# Nanobody variants against a bacterial MIP18 family-like protein

A lone cysteine sits in a loop of our target, just ahead of a helix that mixes hydrophobic side chains with glutamates. The target is a bacterial MIP18 family-like domain-containing protein, possibly one domain of it, and the binder is a nanobody.

Target sequence: MTTEKQGAGSNPRVLDALRQVVDPELGINIVDLGLVYDSDVRDGLVHVRMTMTTPACPMEELLMEMVHSAILRELPEARSVDVDLVWDPAWNPEMMSPAAKAQLGRT

Starting nanobody: QVQLVESGGGLVQAGGSLRLSCAASGFTGSIDASAWYRQAPGKQRELVAAISSIGFTFYADFVKGRFTISRGNAKNTVYLQMNSLSVEDTAVYYCATYARDEYGESGRYWGQGTQVTVSS

Structure prediction before any mutation:
Amino acid sequence: MTTEKQGAGSNPRVLDALRQVVDPELGINIVDLGLVYDSDVRDGLVHVRMTMTTPACPMEELLMEMVHSAILRELPEARSVDVDLVWDPAWNPEMMSPAAKAQLGRT
Amino acid sequence: QVQLVESGGGLVQAGGSLRLSCAASGFTGSIDASAWYRQAPGKQRELVAAISSIGFTFYADFVKGRFTISRGNAKNTVYLQMNSLSVEDTAVYYCATYARDEYGESGRYWGQGTQVTVSS
């Protein structure tokens, strides 16, 4: 089990890959934004549960495609990558890391 | 209506370069992001590169530093500079724009595509 406070099933290599994926409007990586709910690797099968800051975002397909590509870059041994977009729990700003909150609070 | 017009495709020898252009019109605000996708015969359309309104860029792993996405001065034009082309880059290239149309409705909008053919 990786060391983390709130997440279950998190994988450090997947999280490192996802830190390279930046929300194209906010300019902050999706891990610091708190958009990644779960990441797991079993027998080369990578599964990610993630969300968006708003359910009506037209760029969700672009973001998910960037996530898929970033994971394959970091884990080239992966046999498949499954990225699930979920809405429960709904994202809220308290899910952001302290660094992300500070960055957005500065205007 | 949001409309996108691609240009710059064509036939090129392996190792060569092409510059693709895409001009967008019919949106009511700023473009949120622009991207290039490609689709080879019998394959699924795949993301090549993207650029956001704040200048963040993304490249698919297969690009390997050979392509550069950029925006024009007017921000309604996006370019894809493609260098060191190989036969595997042969595809129809589509630009996509994430923007709001003249009625304020947001979405992803596609061009008609421009053919890139790389010969050995």

All structures and binding outcomes here are computational estimates, and none has been measured. Numbering is sequential along each chain, without an antibody scheme. Mutations are always in the nanobody, and each variant is compared with the parent sequence, the best design so far.

1. F56W/R108F comes out far behind in the prediction. In the parent sequence, F56 in CDR2 rests on target V22 and M66, while R108 in CDR3 forms salt bridges with target E61 and E65. The variant cannot be placed reliably, so added bulk and lost charge both remain suspects.

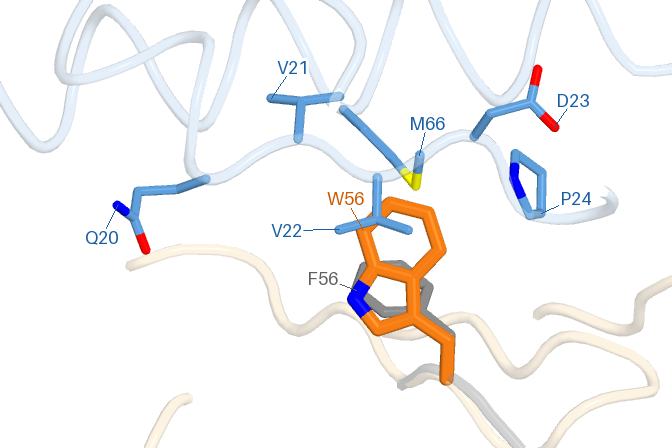
F56W overlaid on the parent pose near target V22, P24 and M66, with the old side chain gray, the new one orange and target residues blue. Throughout, dashed lines are the polar contacts of just the one model drawn; the discussion ignores those that don't recur across predictions.

2. S52N/S106D ranks lower. N52 in CDR2 keeps serine's hydrogen bond to the backbone of target P24, and D106 in CDR3 still meets target P58. These contacts do not explain the drop, though an extra negative charge may suit this acidic surface poorly.

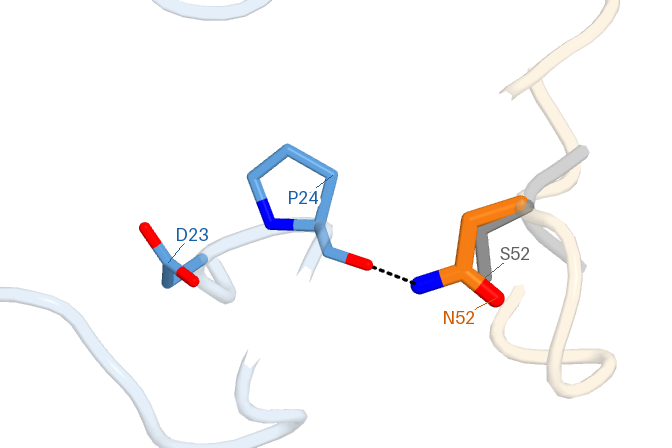
S52N beside target D23 and P24.

3. Y98E is predicted to destabilize the complex. The CDR3 tyrosine covers target M59 and L62, whereas glutamate reaches only M59. Trading a ring for a charge on this hydrophobic patch probably costs more than new contacts elsewhere return.

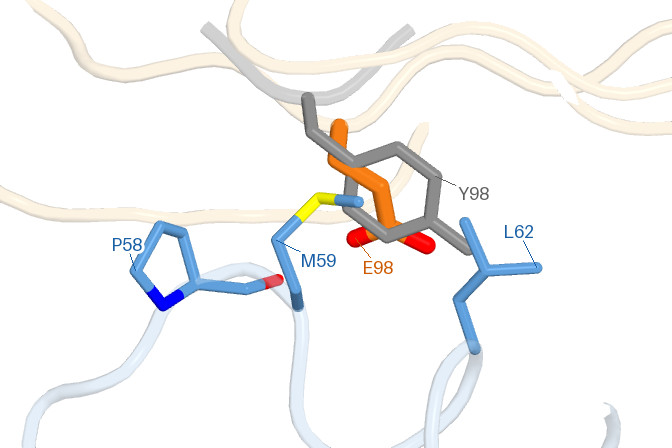
Y98E with target P58, M59 and L62.

4. F58L ranks far lower. The CDR2 phenylalanine lies against M66 and S69 on the target helix, and with leucine no dependable pose emerges. Since both side chains are hydrophobic, the ring's size and flat shape seem to matter.

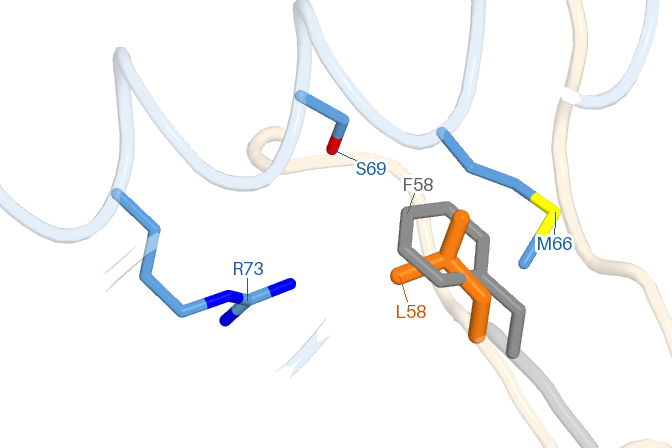
F58L with target M66, S69 and R73.

5. T57P/G107S leaves the prediction about level. Nanobody position 57 makes no lasting contact with either side chain, and position 107 only grazes target P58 before and after. The starting design remains the parent sequence.

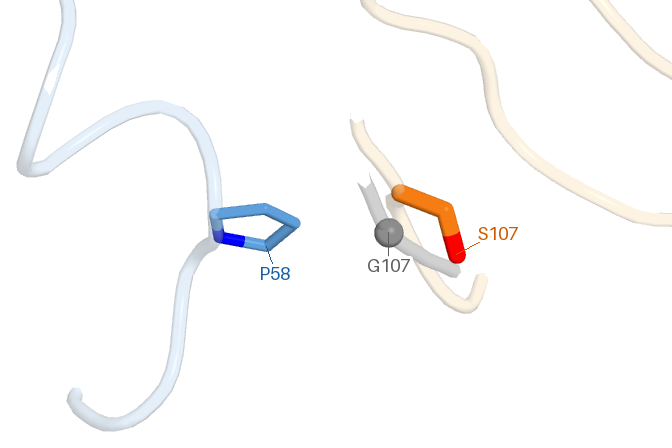
G107S near target P58.

6. G107T/R108K ranks about the same and is not kept. T107 remains peripheral. Lysine preserves the salt bridge to target E61 and meets target P58, but loses the bridge to E65. Gains elsewhere, including a bridge from nanobody R100 to target E25, may compensate.

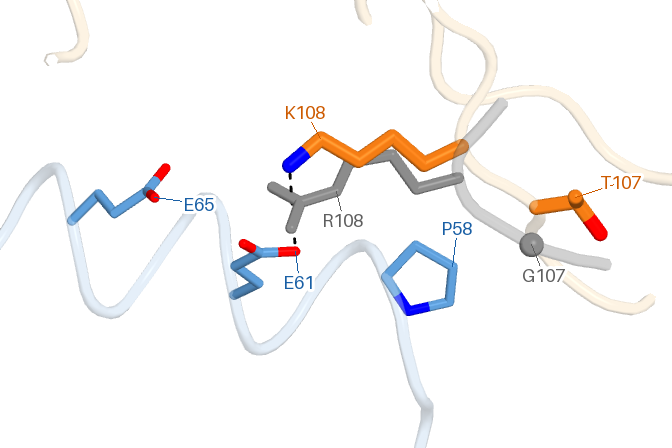
G107T/R108K with target P58, E61 and E65.

7. D32I/F56N comes out ahead in the prediction and becomes the parent sequence. D32 in CDR1 holds a negative charge near target E25. Isoleucine instead packs against E25 while keeping contact with target M59, and nanobody R100 gains a salt bridge to E25. N56 retains target V22 but gives up M66. Relief of charge repulsion is a plausible cause, although neither mutation is tested alone.

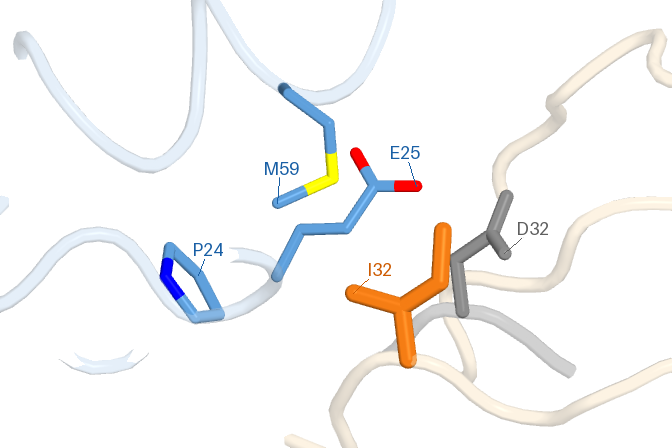
D32I with target P24, E25 and M59.

8. S52D/F58W falls far behind in the prediction. In the parent sequence, S52 touches target P24, and F58 spans target M66, S69 and A70. The variant has no trustworthy pose to inspect. Tryptophan might crowd the helix, or aspartate might be unwelcome beside the acidic loop.

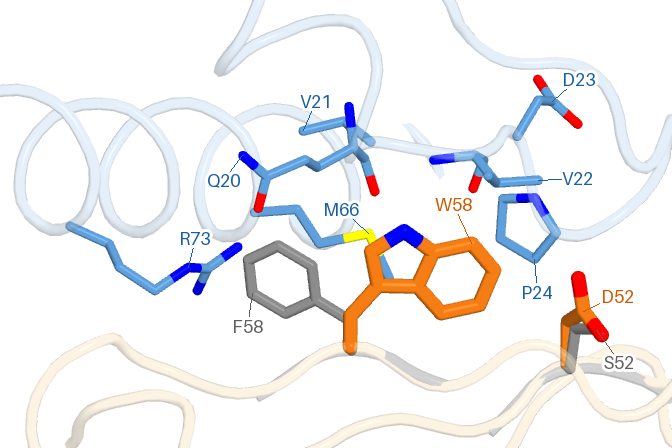
S52D/F58W overlaid on the parent pose, with target D23, P24, M66 and R73.

9. I32Y/S52V ranks lower. Tyrosine keeps isoleucine's contacts with target E25 and M59 and adds P24, while valine sits against P24 as serine does. The contacts offer no clear explanation, and we see that touching more of the target need not help.

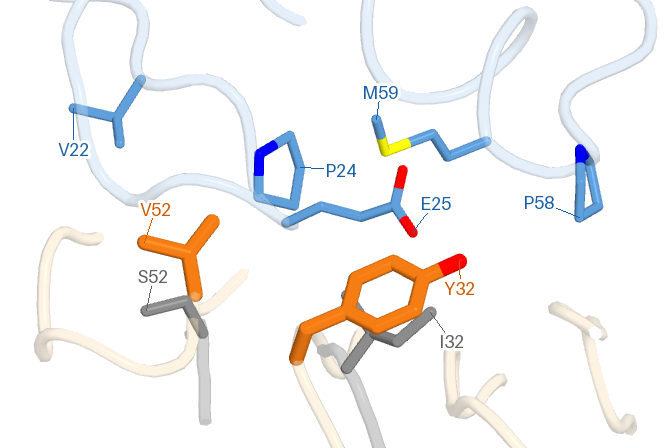
I32Y/S52V with target P24, E25 and M59.

10. R100K/S106W is predicted to stabilize the complex, and both mutations carry forward. In CDR3, lysine maintains arginine's salt bridge to target E25. Where S106 only brushes target P58, tryptophan spreads across E25, C57, P58 and M59, although nanobody I32 loses its contact with M59. The broad ring plausibly fills space around the cysteine that serine leaves open.

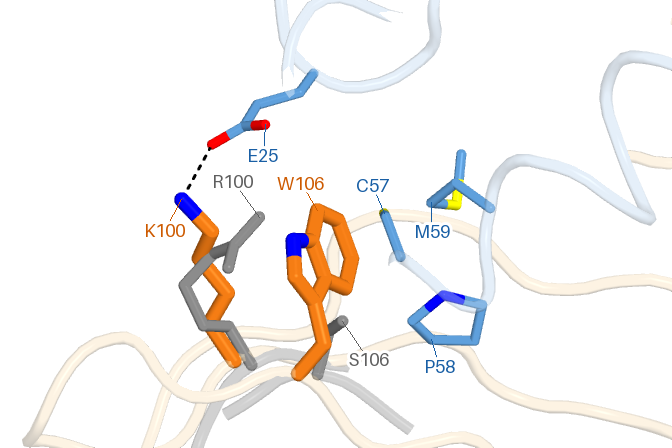
R100K/S106W with target E25, C57, P58 and M59.

11. W106S/R108H ranks far lower. Serine retains only target P58, and histidine loses arginine's salt bridge to target E61. In the framework, R45 picks up a bridge to E61, while Y37 stops packing against target E65. Lost coverage at 106 and lost charge at 108 could both contribute.

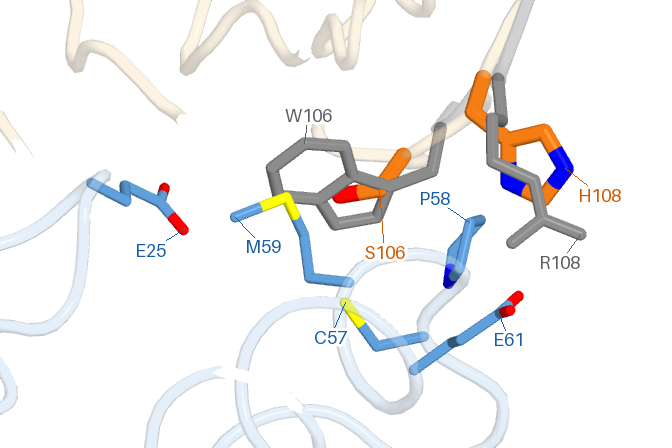
W106S/R108H with target E25, C57, P58, M59 and E61.

12. K100R comes out about even in the prediction, so K100 stays. Either positive side chain pairs with target E25. This reversal also separates the mutations of variant 10, pointing to S106W as the source of that gain.

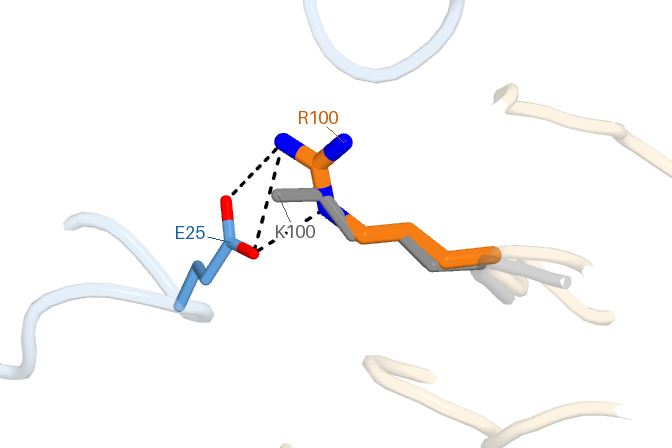
K100R beside target E25.

13. Y98L/G107A is predicted to destabilize the complex greatly. Leucine keeps target P58 and M59 but no longer reaches L62, and A107 still just skims P58. Nanobody K100 loses its bridge to target E25, while R108 gains one to target E65. The loss of L62 echoes variant 3 and suggests that tyrosine's reach matters, though alanine may share the blame.

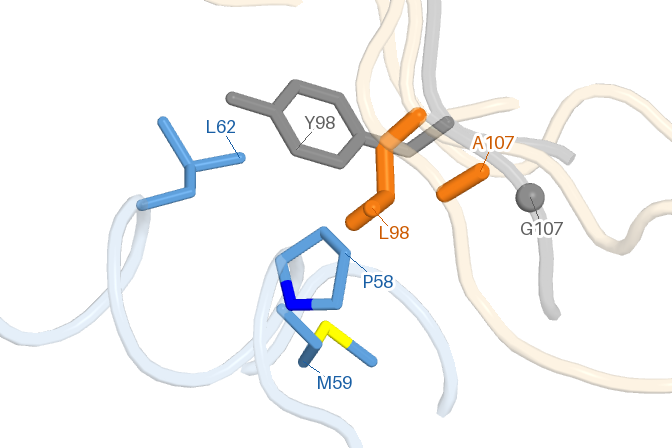
Y98L/G107A with target P58, M59 and L62.

14. With I32P/W106M, the design ranks far lower. Position 32 exchanges target P24 and E25 for M59, methionine keeps only P58 of tryptophan's partners, and nanobody K100 loses its salt bridge. All three positions thus let go of target E25. Proline may also distort CDR1, but the two mutations cannot be separated here.

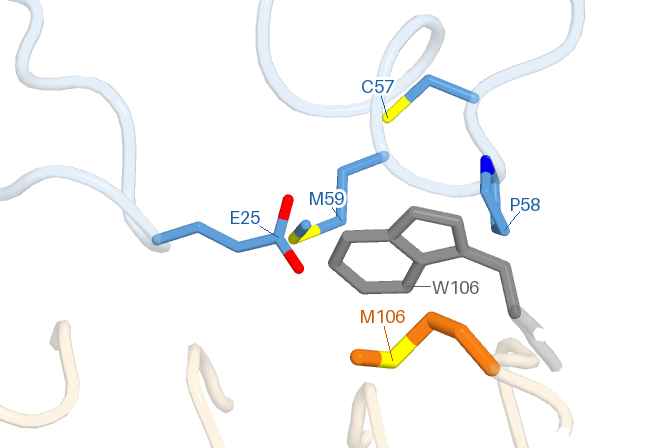
W106M with target E25, C57, P58 and M59.

15. S53M makes little difference to the ranking and is not kept. The CDR2 serine lies at the very edge of target P24, and methionine finds no consistent partner, so its extra length apparently goes unused.

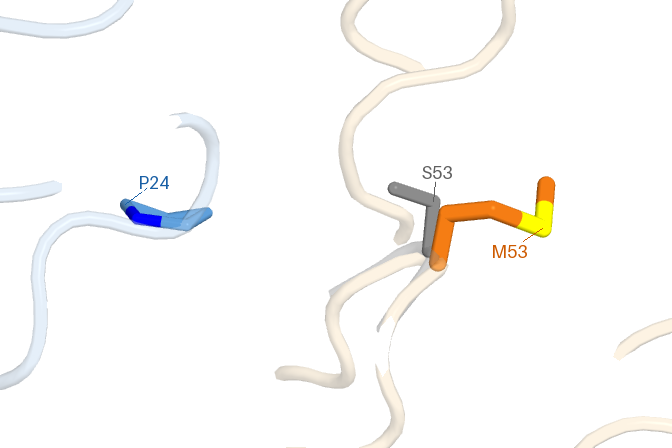
S53M near target P24.

16. A50V ranks higher and joins the parent sequence. Alanine in CDR2 scarcely reaches target L62, whereas valine packs against both L62 and M66. Its two added methyl groups probably fill a small hydrophobic gap against the helix.

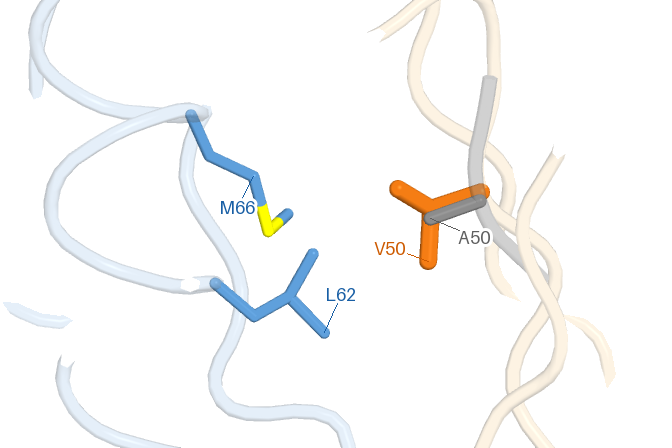
A50V with target L62 and M66.

17. W106R finishes about level in the prediction, and W106 stays. Tryptophan covers target E25, A56, P58 and M59. Arginine keeps A56 and M59 and forms a salt bridge with E25. In CDR1, I32 regains target M59 and A33 loses target P24. Charge pairing seems to make up for some of the ring's packing.

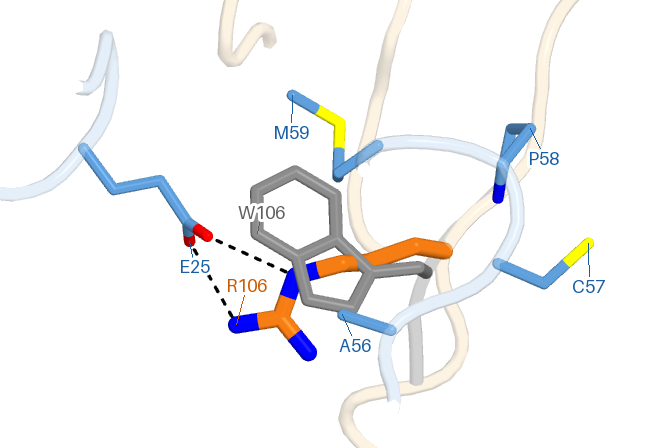
W106R with target E25, A56, C57, P58 and M59.

The best design is variant 16, which carries D32I/A50V/F56N/R100K/S106W. It ranks far higher than the start, and its interface is predicted with confidence.

Final nanobody: QVQLVESGGGLVQAGGSLRLSCAASGFTGSIIASAWYRQAPGKQRELVAVISSIGNTFYADFVKGRFTISRGNAKNTVYLQMNSLSVEDTAVYYCATYAKDEYGEWGRYWGQGTQVTVSS

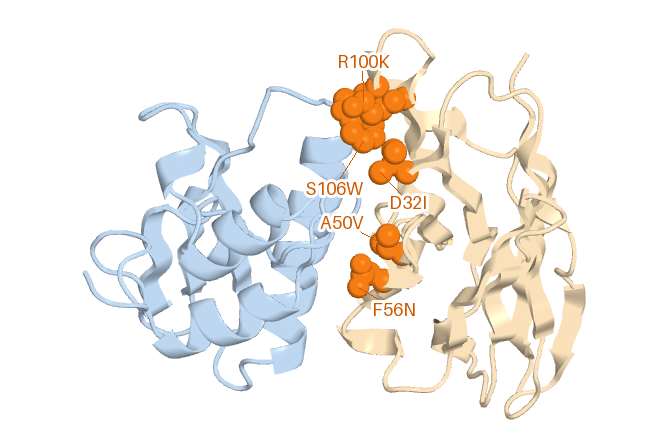
The final complex, with the target pale blue, the nanobody pale orange and side chains that differ from the start as orange spheres.

So what does this target want from a binder? Along its helix, the predictions favor closely fitted hydrophobic side chains: nanobody F58 on target M66, S69 and A70, Y98 across target P58, M59 and L62, and V50 with framework L47 on target L62 and M66. Hydrogen bonds border this patch, from nanobody Y37 to target E65 and from the backbone of nanobody Y59 to target R73.

Around the target's glutamates, the predictions favor an uncharged isoleucine at nanobody position 32, and lysine or arginine at 100 and 108 to pair with target E25 and E61. Position 106 does best with tryptophan or arginine, both of which reach from target E25 to M59. Nanobody positions 53 and 57 offer little in the substitutions tried.

The predictions argue against leucine at 58 and glutamate at 98. With less certainty, because those mutations come in pairs, they also discourage acidic side chains near target E25, tryptophan at 58, and changes that give up the reach of 98 and 106 or the charge at 108.